Recognition of a helix-turn-helix regulator by an antibody Fv

A surface crowded with charges of both signs is a demanding thing to recognize, because each charge that a binder covers gives up water and needs a partner in return. The target here, a helix-turn-helix transcriptional regulator from Nitrobacteraceae, offers such a site: mostly helical, with a few aliphatic side chains among acidic and basic ones. All structures below are computed, and every binding outcome is inferred from them rather than measured.

Target sequence: MATDKIPSARMIRAARGLLNMDQAKLGELVGVARRTIIRLEADETEPTNPRRIEVVEAIRDKLQEEHGVRFVYADTTTGEGVVMKRGR

Starting Fv: VH: QVQLVQSGAEVKKPGSSVKVSCKASGGTFSSYYISWVRQAPGQGLEYLGYISPYRGTARYNQKFKGRVTITADKSTSTAYMELSSLRSEDTAVYYCARKDDGSYYKQDLAYWGQGTMVTVSS VL: DVVMTQSPLSLPVTLGQPASISCRSSQSLDDDDGDSFLYWFQQRPGQSPRRLIYKASNRASGVPDRFSGSGSGTDFTLKISRVEAEDVGVYYCMQAYGFPATFGQGTKLEIK

Numbering is sequential along each chain. Binder residues carry the prefix VH or VL, and all others belong to the target. Initially, CDR-H3 lies against V30, G31, V32, E54 and V55, the other VH loops reach E65, and CDR-L1 faces R39 and R51. Each candidate is made from the reference, the best design so far, and compared with it.

The first candidate carries VL K55Q, and the predicted result is a large loss of binding relative to the starting design. The CDR-L2 lysine only grazes G31, yet with a shorter, neutral glutamine the complex cannot be modelled reliably. So faint a contact does not explain the loss.

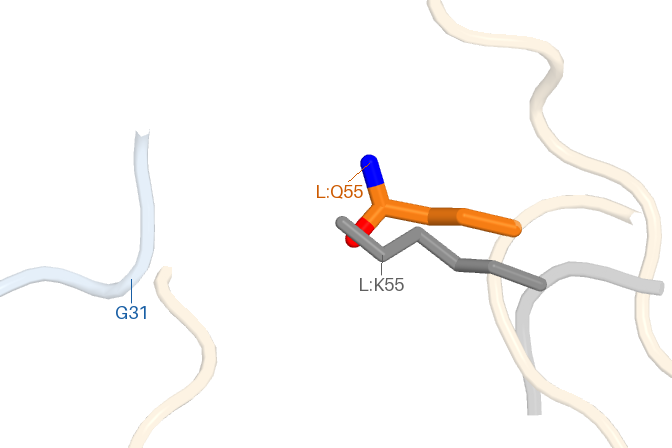
VL K55Q beside target G31, with the old side chain gray, the new one orange and the target blue. Dashes in these pictures mark polar contacts in a single prediction; the discussion ignores those that don't recur across predictions.

Given VH S103F and VH K106S, the candidate is expected to fall far short of the reference. VH S103 just brushes V30, whereas VH K106 rests against E54, hydrogen-bonds to it through the backbone and forms a salt bridge with E57. No dependable structure emerges; either the added bulk or the missing charge could be responsible.

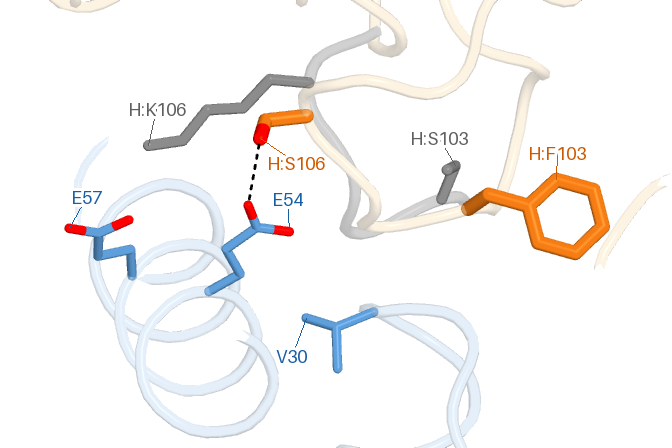
VH S103F and VH K106S with target V30, E54 and E57.

With VH Y105R in place, predicted binding rises. The tyrosine hardly reaches E54, while the arginine lies against R51 and E54 and forms a salt bridge with the latter. Pairing this carboxylate plausibly outweighs the loss of the VH R55 salt bridge to D4 and the VL D32 hydrogen bond to N49. This candidate becomes the reference.

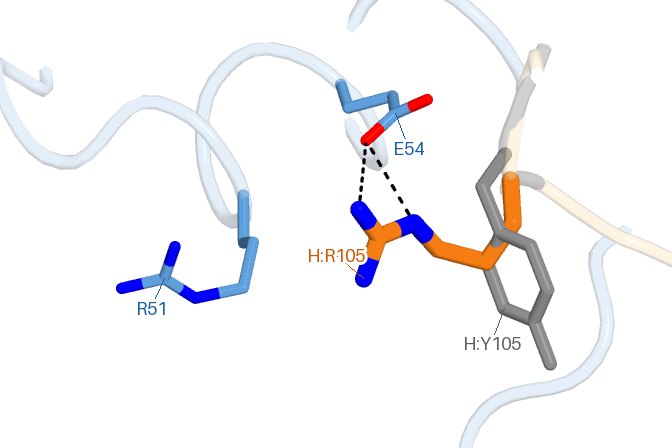
VH Y105R with target R51 and E54.

For the candidate with VH R105P and VL D31Y, computed affinity falls steeply, and its placement is uncertain. Proline removes the E54 salt bridge and constrains the CDR-H3 backbone, while tyrosine replaces a small acid at the edge of R51. Their effects cannot be separated.

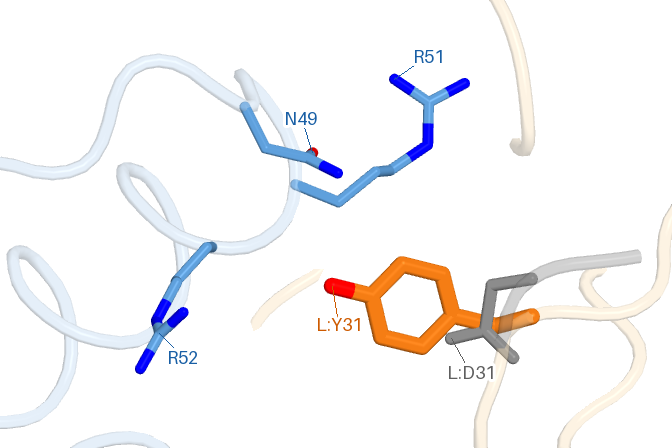
VL D31Y with target N49, R51 and R52.

Once VH Y104H is made, the Fv is predicted to grip the target more loosely than the reference does. Histidine keeps the tyrosine's main-chain hydrogen bond with V30 and its packing against V32, E54 and V55. It even adds a hydrogen bond to the V30 backbone, and VL D33 settles against T36. The contacts alone do not explain the decline; perhaps a smaller, more polar ring suits the valines less well.

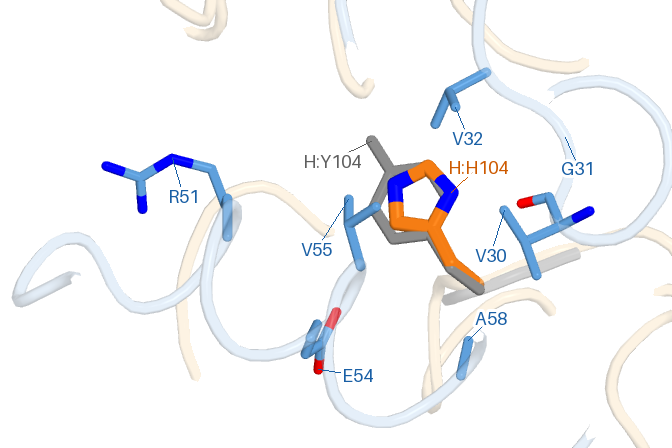
VH Y104H among target residues including V30, V32, E54 and V55.

The candidate with VL F37W and VL Y97F is modelled as about as good a binder as the reference. Both original rings lie against R51. The tryptophan nearly loses touch with it, and the new phenylalanine keeps the packing but gives up the tyrosine's hydrogen bond. VL D33 loses a backbone hydrogen bond to R35, while the links to D4 and N49 return, possibly in compensation. Neither replacement is kept.

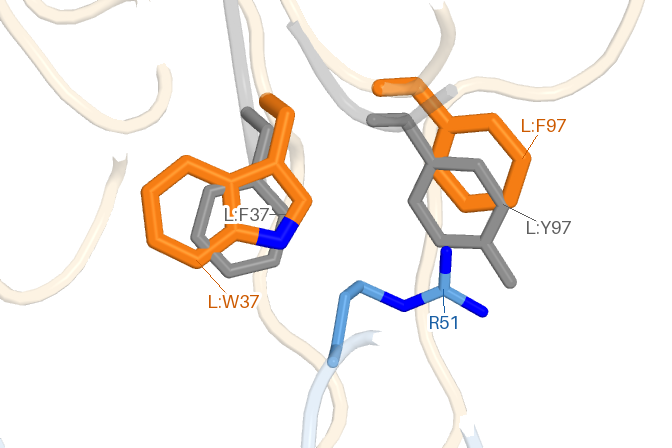
VL F37W and VL Y97F with target R51.

For VH K106Y, the computed result is a large loss of binding, with no trustworthy arrangement of the complex. Tyrosine cannot reproduce the lysine's salt bridge with E57. Since this replacement comes alone, it suggests that a flexible cation matters beside E54 and E57.

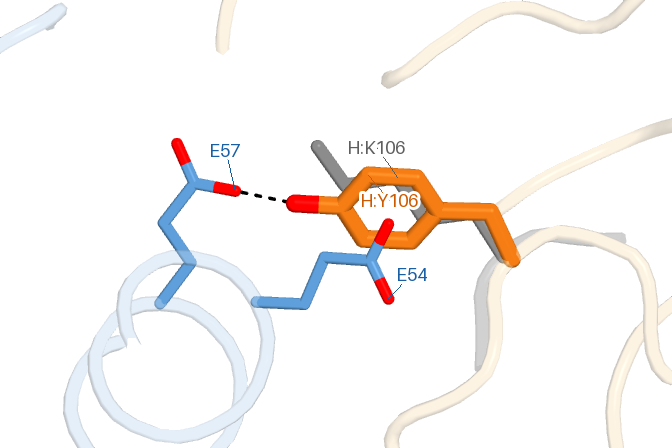
VH K106Y with target E54 and E57.

Given VH G102R, the candidate is expected to roughly equal the reference. The glycine's main-chain hydrogen bond with G31 gives way to packing and a salt bridge with E28. However, the arginine also approaches the like charge of K25, and VL D33 loses its bond to R35. Gains and costs appear to cancel, and the glycine stays.

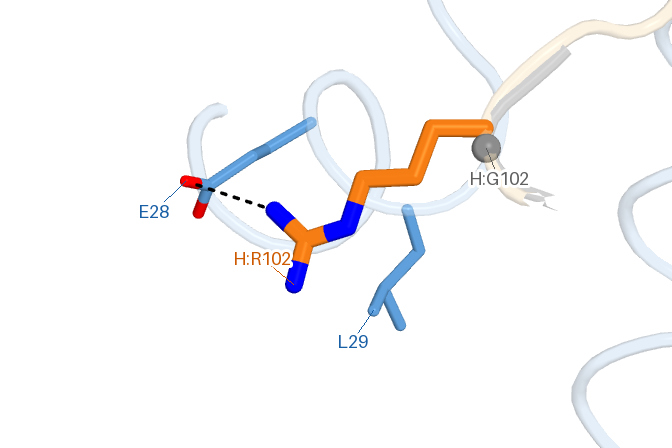
VH G102R with target E28 and L29.

With VH R55Y and VH Y104E in place, predicted binding falls sharply, and no clear binding mode remains. In the reference, the CDR-H2 arginine lies against R60 despite their like charges, and VH Y104 covers V32, E54 and V55. A carboxylate would probably sit poorly among valines and another acid, though either replacement may contribute.

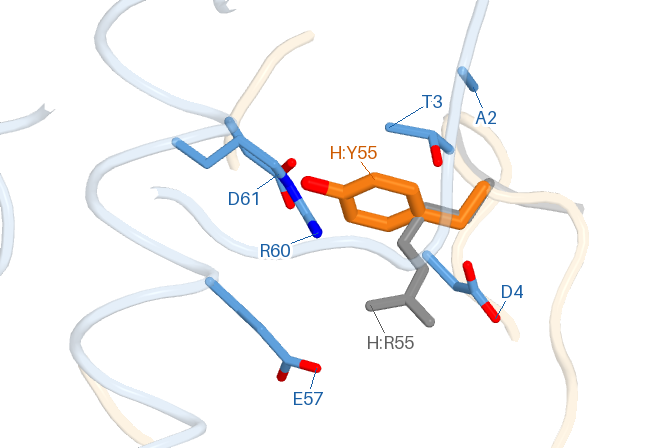
VH R55Y, laid onto the earlier design's pose, with target residues including D4, R60 and D61.

For the candidate with VH G102A and VH Y104V, modelled affinity drops far below that of the reference, and the new contacts cannot be assigned. Alanine adds a methyl group where the loop bonds to G31, and valine lacks the ring's reach across V32 and V55. The earlier tolerance of VH G102R points tentatively to the valine.

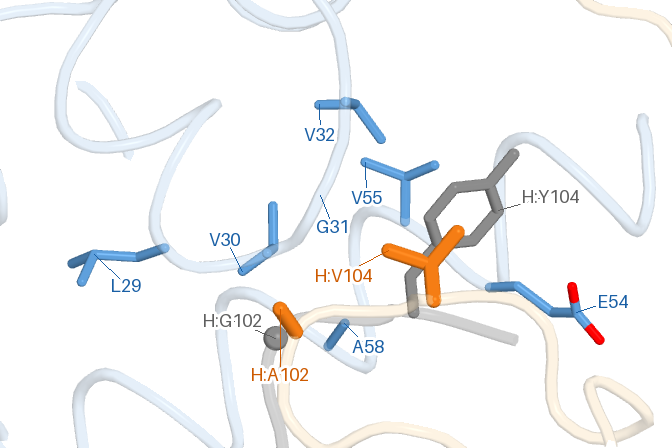
VH G102A and VH Y104V with target residues including G31, V32, E54 and V55.

Once VH R105G and VH K106S are made, the Fv is expected to hold the target far more loosely. The cations that pair with E54 and E57 are both gone, and glycine may also slacken the loop, which would fit the absence of a well-defined complex.

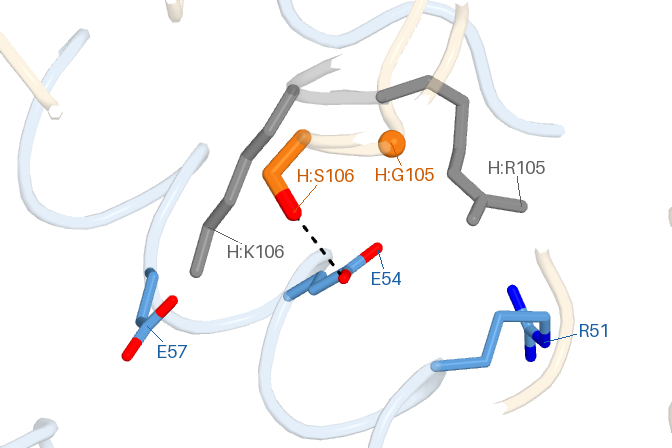
VH R105G and VH K106S with target R51, E54 and E57.

The candidate combining VH K106S with VL Y97D is predicted to be a far worse binder, of uncertain orientation. Serine again removes the partner of E57, and aspartate replaces a CDR-L3 ring that contacts and hydrogen-bonds to R51. Any attraction between the new acid and that arginine seems insufficient to compensate.

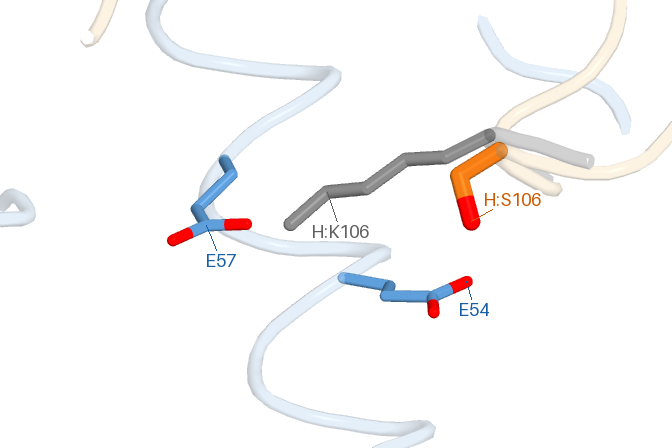
VH K106S with target E54 and E57.

For VH Q107W together with VL F37W, the predicted result is a gain over the reference. The glutamine has no lasting target contact, and its successor only skims E54; the VL tryptophan gives up the phenylalanine's contact with R51. Around them, R51 leaves VH R105 and VL Y97 to pack and hydrogen-bond with VH Y104, and VH R55 regains its D4 salt bridge. The benefit therefore looks indirect and cannot be assigned to either tryptophan alone. Both enter the new reference.

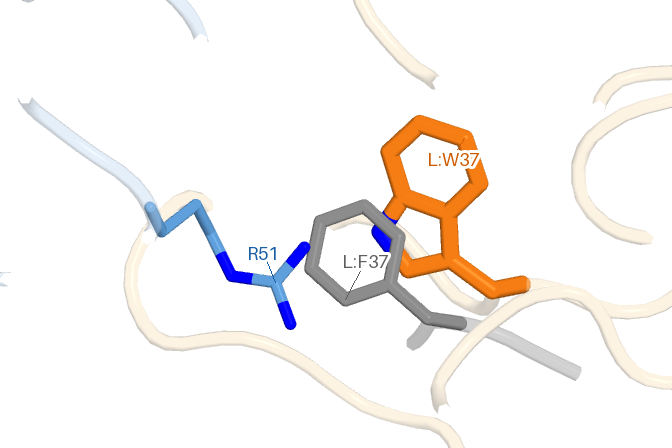
VL F37W with target R51.

Given VH K106L and VL K55D, binding is expected to fall well below that of the reference, and no credible complex results. Leucine cannot pair with E57, and aspartate cannot donate the hydrogen bond that VL K55 now makes to the G31 backbone. Both lysines have already proved sensitive to replacement singly.

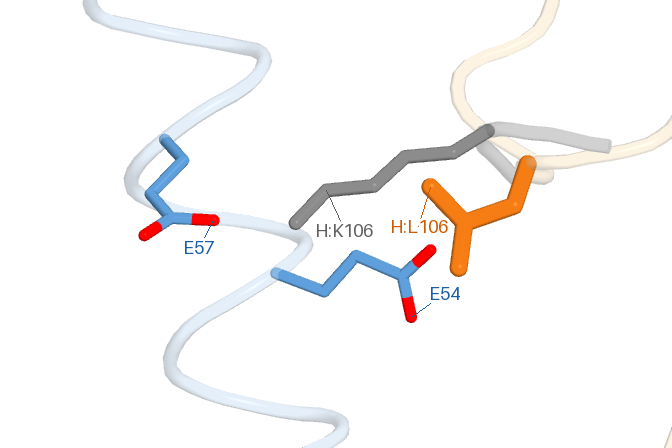
VH K106L, laid onto the earlier design's pose, with target E54 and E57.

With VH R105Y in place, computed binding falls steeply. Restoring the original tyrosine removes the salt bridge to E54, which supports the value of that ion pair. The contacts do not explain why the complex now becomes ill-defined when the starting design accommodates the same residue.

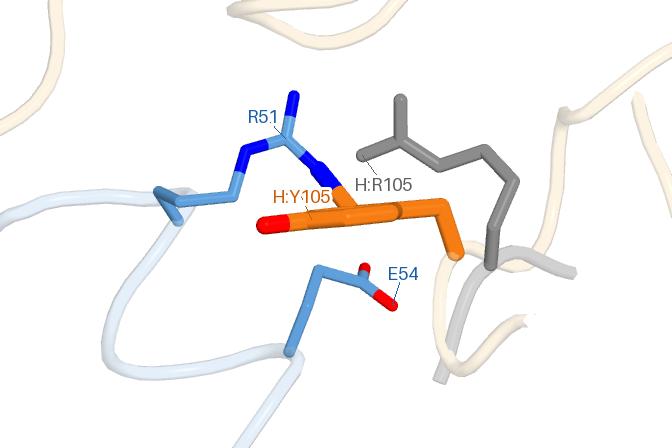
VH R105Y with target R51 and E54.

For the candidate with VH Y104E and VL Y97D, predicted affinity drops greatly and the geometry is unresolved. VL Y97 no longer has a persistent target contact, whereas VH Y104 engages V30, V32, R51, E54 and V55. Losing the VH ring is the likelier cause, although it is not tested alone here.

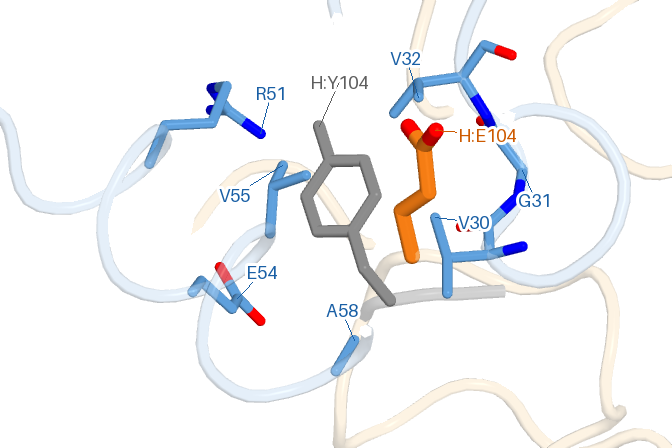
VH Y104E, laid onto the earlier design's pose, with target residues including V32, R51, E54 and V55.

Once VH G102K and VL D32E are made, the Fv is predicted to grip the target more tightly than the reference does. The lysine trades the glycine's G31 hydrogen bond for glancing contacts from E28 to G31, and VH S31 leaves E65. Where the aspartate only grazes N49 and R51, the glutamate hydrogen-bonds to N49 and forms a salt bridge with R51. Its extra methylene offers a plausible explanation, but the credit belongs to the pair, and both are kept.

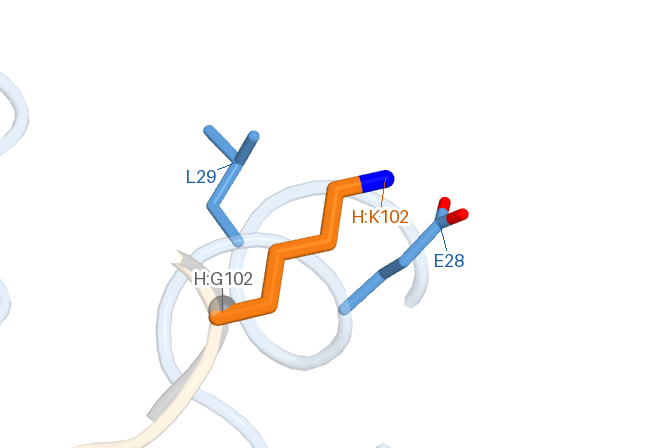
VH G102K with target E28 and L29.

This candidate is the best overall and is predicted to bind far better than the start, with a confidently modelled interface. It carries VH G102K, VH Y105R, VH Q107W, VL D32E and VL F37W.

Final Fv: VH: QVQLVQSGAEVKKPGSSVKVSCKASGGTFSSYYISWVRQAPGQGLEYLGYISPYRGTARYNQKFKGRVTITADKSTSTAYMELSSLRSEDTAVYYCARKDDKSYRKWDLAYWGQGTMVTVSS VL: DVVMTQSPLSLPVTLGQPASISCRSSQSLDDEDGDSWLYWFQQRPGQSPRRLIYKASNRASGVPDRFSGSGSGTDFTLKISRVEAEDVGVYYCMQAYGFPATFGQGTKLEIK

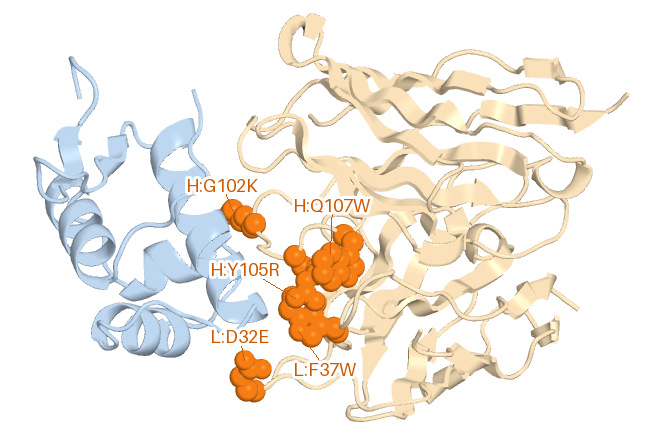
The whole final complex, with the target pale blue, the binder pale orange and side chains that differ from the start as orange spheres.

The predictions favor an aromatic anchor flanked by complementary charges. In CDR-H3, VH Y104 bonds to the V30 backbone and covers V32, R51, E54 and V55, while the long cations VH R105 and VH K106 pair with E54 and E57. The basic patch is met by acids: VL D31 and VL E32 at R51, and VL D33 at R39 and R52. VL K55 donates a hydrogen bond to the G31 backbone. At the other flank, VH Y54 meets E65 and VH R55 pairs with D4 and D61, although neither is tested alone.

There is some latitude at VH position 102, which accepts a long basic side chain, and tryptophans at VH 107 and VL 37 are favored together. The predictions argue against a smaller or acidic residue in place of VH Y104, and against removing the positive charge of VH R105, VH K106 or VL K55.